The target is a protein adenylyltransferase from Methanobrevibacter.

Target sequence: MIQVSPDEMEIIINIIQKHAKNCKVLIFGSRLKGNNKKFSDLDLAFICNEGLGLKRRINLDIKFEESDLPYKVDVVDYNEASKEFKKIIDEKNKKIWDNSG

Starting nanobody, numbered sequentially along the chain: EVQLQASGGGLVQAGGSLRLSCAASGRTSNIYATAWFRQAPGKEREFVTAIEWRGGRTSYTDSVKGRFTISRDNAKNTVYLEMNSLKPEDTAVYYCATFVVTGPRYEGSLSLGYYWGQGTQVTVSS

Here is the predicted structure of the unmutated complex.
């Protein structure tokens, strides 16, 4: 599984709280054995009642890129994922945020 | 590489109108969306509006709904922002940003990069 330091987790949670507060957010990653270089991407799945939406998606992409995180964060809208991709996410994940009510 | 040219800013009285343009050039084949942000003096840059390149879905921040309209001309690789009923609080430097698909694509998962244009000043006097 991909490891996230406590300092990195604080950055991630602060961005989620400001920009996707009312969602559930999961870390997942299907390519741990891939031919990754120095830094592998971090995959986050956002589970929001009516989907993530364009505004939140764009704000999240910008805020993660402008952050001090040492890797790229890929934002996934769970509601738009295929049934097969949802199975991949559901099989192996870690919940890091849940304020979906 | 994508280069963005934002234009159309100026000085206008409250209640007036302006039309901003954001023209993209370079490698434009994978454009996902274009957004407008603005930054007023002493404030953080904030989202104003965006349009998806495919399908044309739009999103607006609440303070501009009903007054601003985003549109696109895919043949010209250009996005327009029509600003009506302008208020002094709309005074800002307006920036366009274009988001492109960059990495491996999974269903429901897009890796996006983005590019900023130079800003264009909009000043609304009372």
């Amino acid at each position: 599984m991909i490891q996230v330091s406590p300092d990195e987790m604080e950055i991630i949670i602060n961005i989620i709280q400001k920009h996707a507060k009312n969602c559930k957010v999961l870390i997942f990653g299907s390519r741990l054995k891939g031919n990754n270089k120095k830094f592998s991407d971090l995959d986050l799945a956002f589970i929001c009642n009516e989907g993530l939406g364009l505004k939140r998606r764009i704000n999240l992409d910008i805020k993660f890129e402008e952050s001090d995180l040492p890797y790229k964060v890929d934002v996934v809208d769970y509601n738009e994922a295929s049934k097969e991709f949802k199975k991949i996410i559901d099989e192996k994940n870690k919940k890091i945020w849940d304020n979906s009510g | 590489e994508v280069q963005l040219q934002a234009s159309g800013g100026g000085l206008v009285q409250a209640g007036g109108s302006l039309r901003l343009s954001c023209a993209a050039s370079g490698r434009t084949s994978n454009i996902y969306a274009t957004a407008w942000f603005r930054q007023a003096p002493g404030k953080e840059r904030e989202f104003v509006t965006a349009i998806e390149w495919r399908g044309g879905r739009t999103s607006y921040t609440d303070s501009v709904k009903g007054r601003f309209t985003i549109s696109r001309d895919n043949a010209k690789n250009t996005v327009y922002l029509e600003m009506n009923s302008l208020k002094p609080e709309d005074t800002a430097v307006y920036y366009c940003a274009t988001f492109v698909v960059t990495g491996p694509r999974y269903e429901g998962s897009l890796s996006l990069g983005y590019y900023w244009g130079q800003g264009t000043q909009v000043t609304v006097s009372s």

All structures and binding outcomes here are computational predictions, and none has been measured.

The F99W+L112I mutant is predicted to be a weaker binder than the starting design. Both swaps are in the binder's CDR3. W99 keeps the phenylalanine's contacts with target I58 and I62 and adds a hydrogen bond to D61. I112 preserves the backbone hydrogen bond to target K72 but no longer leans on target R57, and binder L110 loses its backbone bond to that arginine. The loosening around the arginine may outweigh the new bond, though the swaps cannot be judged separately. The starting design remains the running best.

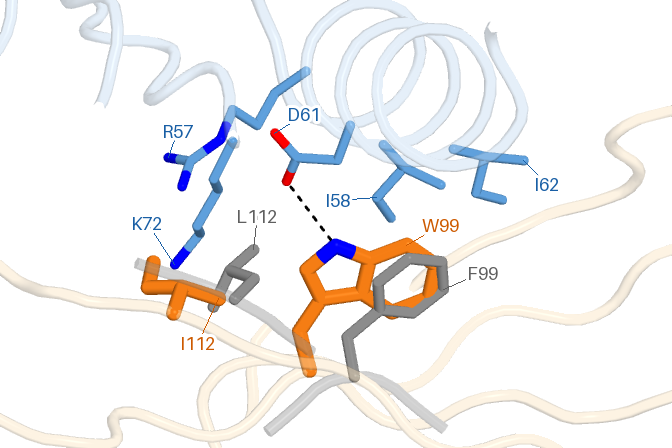
F99W+L112I near target R57, I58, D61, I62 and K72, with old side chains in gray, new ones in orange and target residues in blue. These views use one predicted model apiece and draw its polar contacts as dashes; the discussion ignores those that don't recur across predictions.

With G108A+G113R, the binder's predicted hold on the target tightens. In CDR3, G108 only grazes target D77, E80 and A81, whereas the alanine methyl settles against E80 and A81. R113, like the glycine before it, finds no lasting partner. Binder Y32 also reaches target L54, and binder E107 is no longer close to the like charge of E84. The methyl is the visible gain, but replacing either glycine could also stiffen the loop, so the credit goes to the pair. Both swaps join the running best.

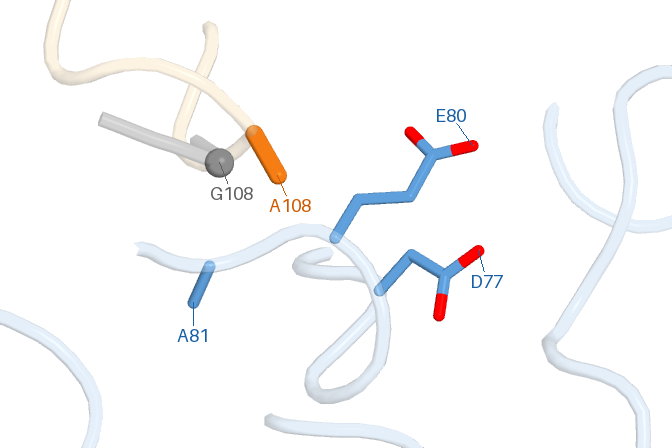
G108A beside target D77, E80 and A81.

The model says E52L+S109F weakens the interface. In CDR2, leucine lies against target L54 just as the glutamate did. In CDR3, S109 touches target F85, and the phenylalanine extends that contact to D74 and V76. The only visible loss is between binder Y32 and target L54, so the contacts explain the result poorly. Neither swap is kept.

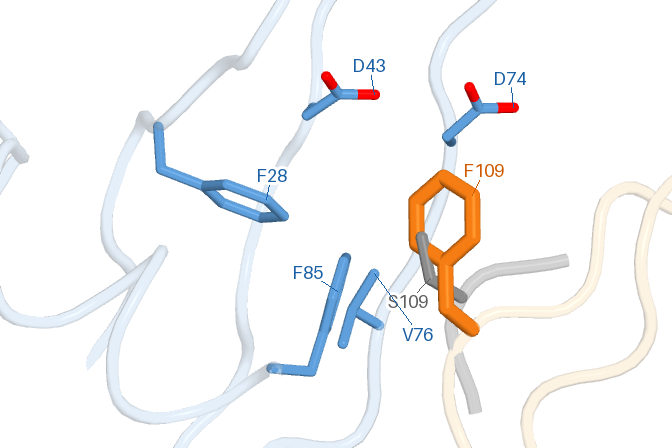
S109F among target F28, D43, D74, V76 and F85.

After S111A+Y114W, the binder is expected to have about the same affinity as the running best. Removing the hydroxyl at CDR3 position 111 costs the hydrogen bond to target D74, and binder L112 loses its backbone bond to K72. In return, W114 adds target D61 to the tyrosine's contacts with I62 and E65, and binder S109 bonds to the backbone of target V75. Gains and losses plausibly cancel, and the running best stands.

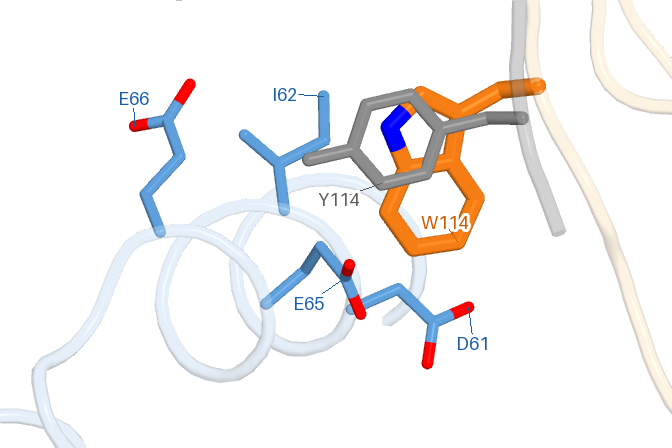
Y114W beside target D61, I62, E65 and E66.

For V100S+A108G, predicted affinity falls below that of the running best. Neither valine nor serine at CDR3 position 100 makes a persistent contact. Returning to glycine at 108 gives up the fit against target E80 and A81, and the bond from binder S111 to target D74 goes too. This supports a useful role for the alanine, although V100S could be affecting the loop's shape. The mutant is dropped.

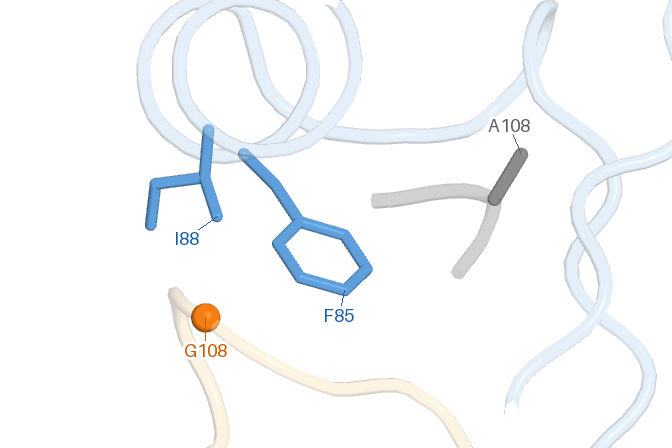
A108G near target F85 and I88, with the old binder laid onto the new pose.

Next to the running best, the T58S+F99L mutant is predicted to bind worse. Binder position 58, in CDR2, stays clear of the target either way. L99 holds on to target I58 but falls short of I62. Other contacts reshuffle: binder Y32 and E52 leave target L54 as A33 arrives, and S111 lets go of target D74. Binder E44 gains a salt bridge to target K63, and Y114 a hydrogen bond to D61. With so much moving, I cannot assign the loss to either swap, and the pair is set aside.

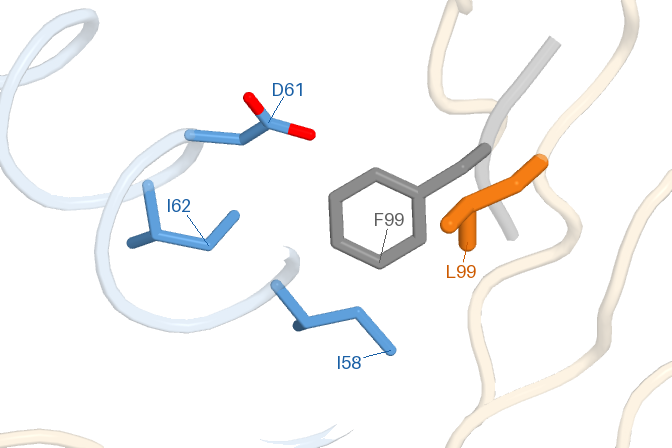
F99L beside target I58, D61 and I62.

The A50F mutant is predicted to be a far weaker binder than the running best. The CDR2 alanine sits directly against L54 on a target helix, and with phenylalanine there the model cannot place the binder reliably at all. That leaves no new contacts to interpret, but the likely explanation is that a ring will not fit where a methyl already meets the target. A50 stays.

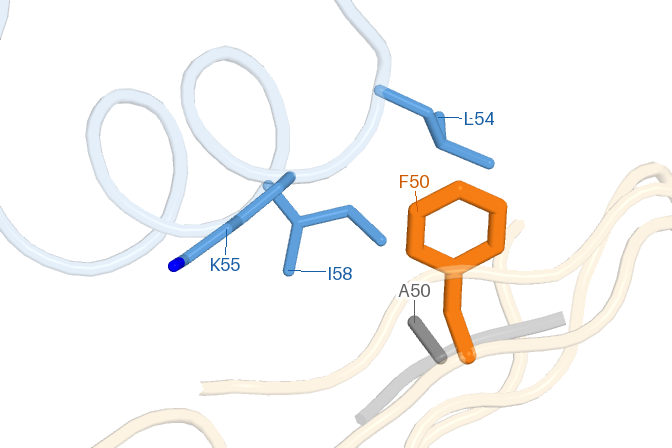
A50F with target L54, K55 and I58.

With E107Y+L112K, the modelled hold on the target loosens. In CDR3, E107 hydrogen-bonds to target S82, while the tyrosine lies against D41 instead. K112 merely brushes target E65 and K72, lacking the leucine's backbone bond to K72. The whole pose shifts: binder S111 trades target D74 for K72, and binder Y32 meets target R57 and D61. Giving up polar anchors on both stretches of the loop may be what lets it slide. Neither swap goes forward.

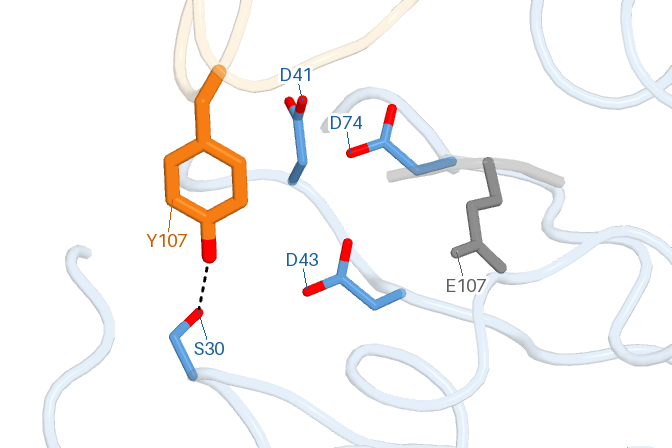
E107Y near target S30, D41, D43 and D74, with the old binder laid onto the new pose.

According to the model, A108Y+L112I weakens the interface. Y108 keeps the alanine's contacts with target E80 and A81 and adds a hydrogen bond to the E80 backbone, while I112 still bonds to K72. Farther off, binder Y32 loses target L54 and S111 loses D74. The tyrosine may displace the loop, but L112I has now appeared in two losing mutants and is just as suspect. The running best is unchanged.

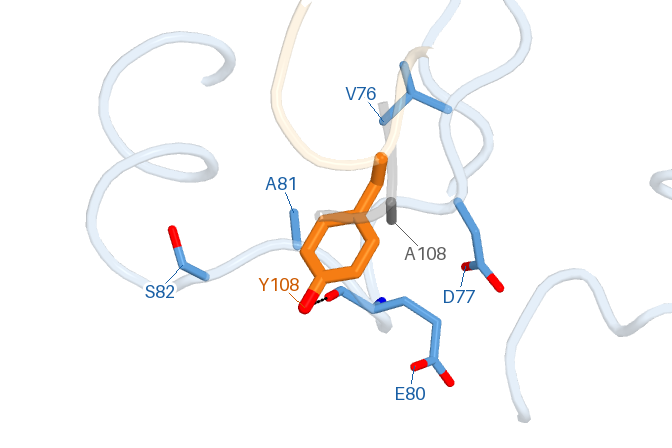
A108Y among target V76, D77, E80, A81 and S82.

After T102I, predicted affinity is on a par with the running best. The CDR3 threonine has no regular contact with the target, and isoleucine only skims K72. Extra hydrophobic surface presumably earns little where it is not buried, and the swap is not adopted.

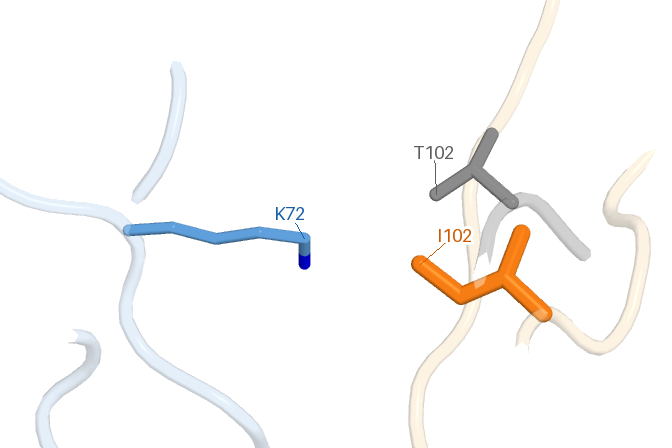
T102I near target K72.

For S109L+Y114H, computed affinity improves over the running best. Where S109 meets just target F85, leucine also reaches D74 and V76, bringing a nonpolar side chain to a partly hydrophobic patch. Phenylalanine reached the same residues in a losing mutant, so either shape matters or its partner E52L was responsible. H114 keeps the tyrosine's contacts with target I62 and E65 and adds a hydrogen bond to E65, while binder L112 comes against D61. Both swaps make chemical sense, neither is isolated, and both enter the running best.

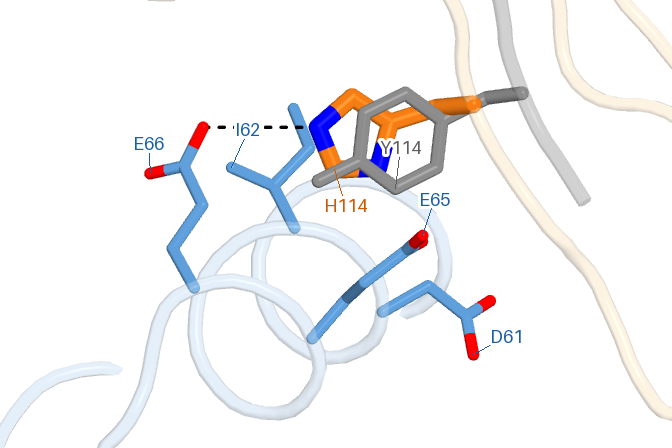
Y114H beside target D61, I62, E65 and E66.

Against this running best, F99L alone is predicted to bind better. As before, leucine keeps target I58 and gives up I62. This time binder T61 gains a hydrogen bond to target K55 and R113 settles against E65, though binder R45 loses a salt bridge to E66. The smaller side chain may let the surrounding surface seat more closely. The earlier loss with F99L could therefore reflect T58S, or the different residues then at 109 and 114. L99 is carried forward.

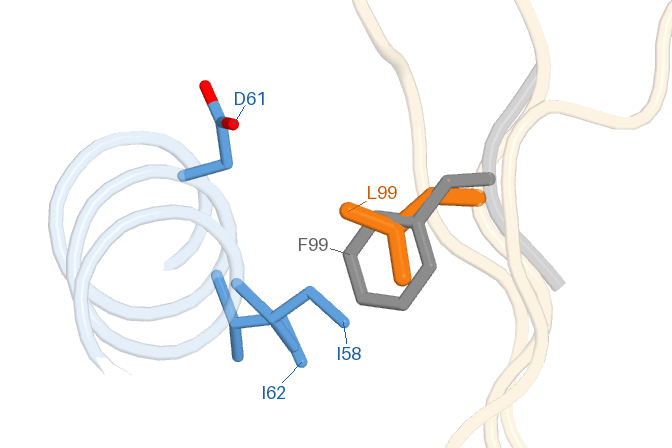
F99L next to target I58, D61 and I62.

The Y32F+L110Y mutant is no different from the running best in predicted binding. In CDR1, F32 retains target L54 and also meets target R57. In CDR3, L110 rests against that arginine and bonds to it through the backbone, and tyrosine likewise provides both packing and a hydrogen bond. Binder S111 picks up a bond to target D41. These look like equivalent ways of covering the same surface, and the running best stays as it is.

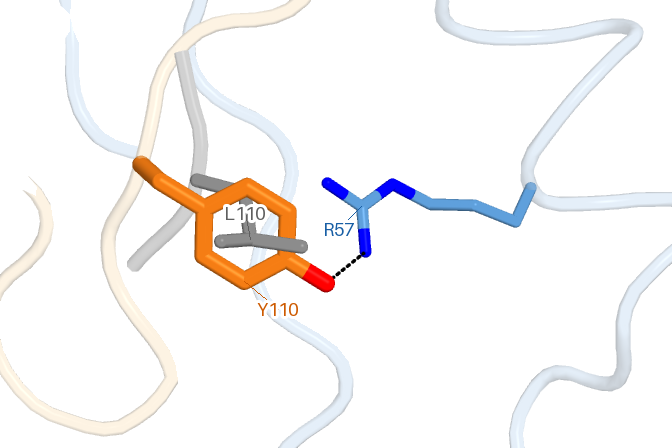
L110Y beside target R57.

With R57D, the binder's predicted hold is essentially unchanged. This is the binder's own R57, in CDR2, which forms a salt bridge with target E80. Aspartate loses the bridge and makes only glancing contact with target L54, and the bridge from binder R113 to target E65 also disappears. That even a charge reversal is tolerated suggests these ion pairs contribute little, perhaps because water competes for them. The arginine is retained.

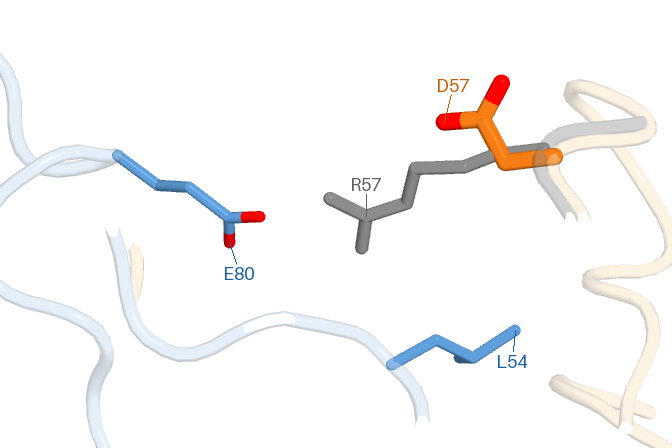
Binder swap R57D near target L54 and E80.

The model says R57F+H114F greatly weakens the interface. Binder F57 loses the bridge to target E80 and hardly reaches L54. H114 lies against target I62, E65 and E66 and hydrogen-bonds to both glutamates, whereas F114 makes none of those bonds and sits against I58, D61 and I62. Binder Y32 also loses target L54, Y106 loses F85, and L110 loses its backbone bond to target R57. Since the E80 bridge was dispensable in R57D, I suspect the loss of the polar ring at 114, though this pair cannot prove it. Both swaps are discarded.

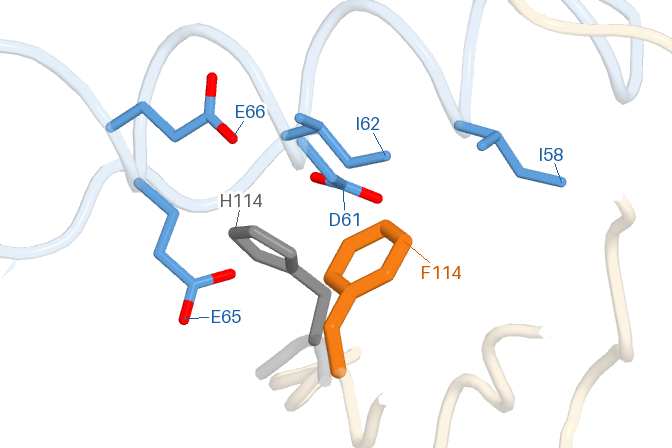
H114F among target I58, D61, I62, E65 and E66.

After Y106W, the binder is expected to match the running best in affinity. The CDR3 tyrosine rests on target F85, and the larger indole reaches I88 as well, but binder A108 slips off target E80. The hydrophobic patch seems to accept either ring with no net benefit from the bigger one, so Y106 remains.

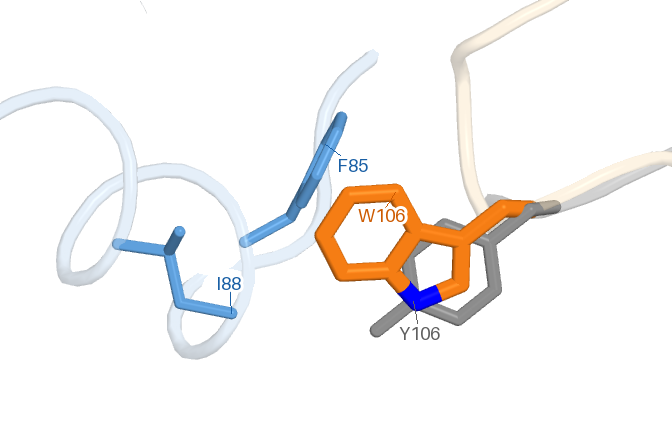
Y106W beside target F85 and I88.

For Y106W+L110D, predicted affinity drops far below the running best. Since Y106W alone was neutral, this points to L110D, at least alongside the tryptophan. Aspartate might seem a natural partner for target R57, yet it scarcely touches that residue or D74, and the leucine's packing and backbone bond are gone. The neighbouring stretch loosens too: W106 almost leaves target F85, E107 loses S82, and A108 loses E80 and A81. Binder R45 regains its bridge to E66, to little effect. Position 110 probably needs bulk against the arginine, and a negative charge near target D74 may add to the cost. The mutant is not kept.

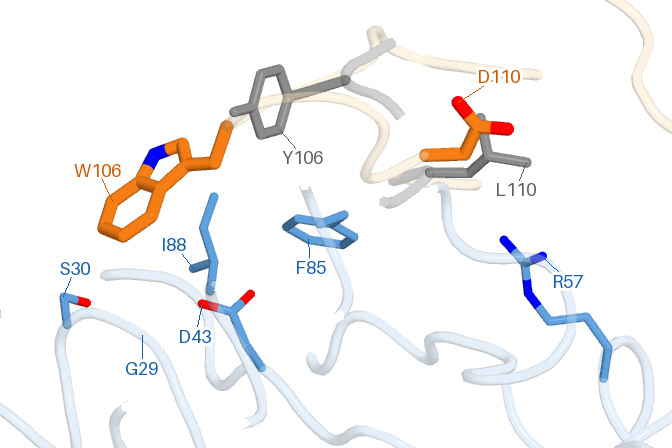
Y106W+L110D with target G29, S30, D43, R57, F85 and I88.

Next to the running best, the R113N mutant is predicted to bind far worse. This CDR3 arginine, which had no partner when introduced, now lies along target E65 and forms a salt bridge with it. The shorter, neutral asparagine makes no lasting contact. Binder H114 also loses its backbone bond to E65, S111 its bond to D74, and T61 its bond to K55. The salt bridge vanished without penalty in R57D, so the arginine's packing and its support of the loop may matter more than the ion pair. R113 stays.

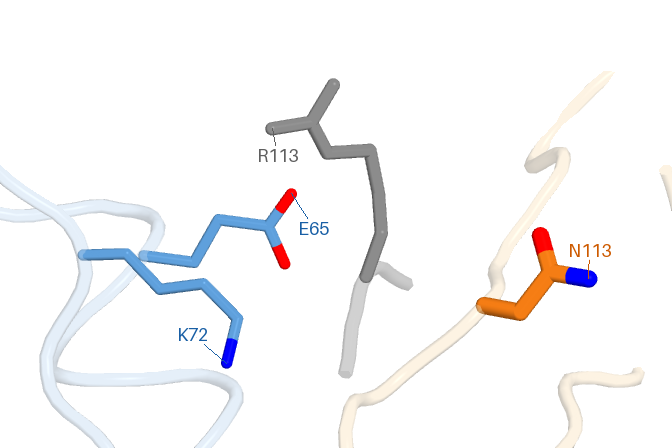
R113N near target E65 and K72.

The best design overall is the starting nanobody with F99L+G108A+S109L+G113R+Y114H, all in CDR3. It is predicted to bind far better than the start, with a confidently modelled interface.

Its sequence: EVQLQASGGGLVQAGGSLRLSCAASGRTSNIYATAWFRQAPGKEREFVTAIEWRGGRTSYTDSVKGRFTISRDNAKNTVYLEMNSLKPEDTAVYYCATLVVTGPRYEALLSLRHYWGQGTQVTVSS

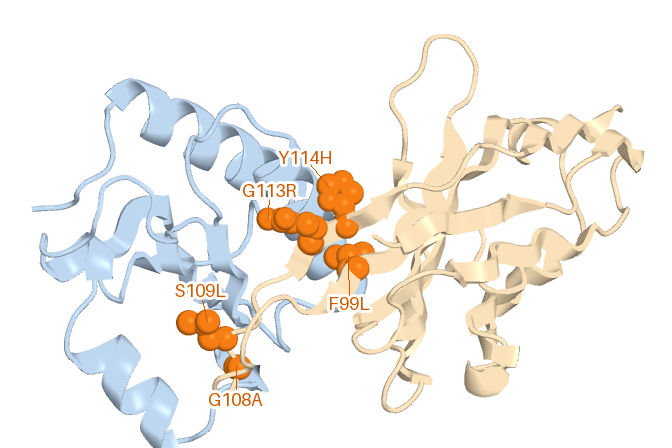
The whole final complex, with the target in pale blue, the binder in pale orange and the side chains that differ from the start as orange spheres.

The predictions favor a binder that fits closely along the target helix carrying L54, I58 and I62. Binder Y32, A50 and S59 meet L54, while A35, F37, L99 and W116 cover the two isoleucines. Position 50 should stay small, and leucine does better than phenylalanine at 99 once the rest of CDR3 is in place. At the acidic end of that helix, the favored residues are a long, basic arginine at 113 and a hydrogen-bonding histidine at 114, facing target E65 and E66.

Around target F85, the predictions favor an aromatic at binder 106, alanine at 108 against E80 and A81, and leucine at 109 against F28 and V76, with E107 bonding to S82. Position 110 suits a bulky, uncharged residue against target R57, and L112, which bonds to K72 through its backbone, is best left alone. Binder positions 57 and 102 appear more forgiving. The clearest things to avoid are a large ring at 50, an acid at 110, a short neutral side chain at 113 and, less certainly, a purely nonpolar ring at 114.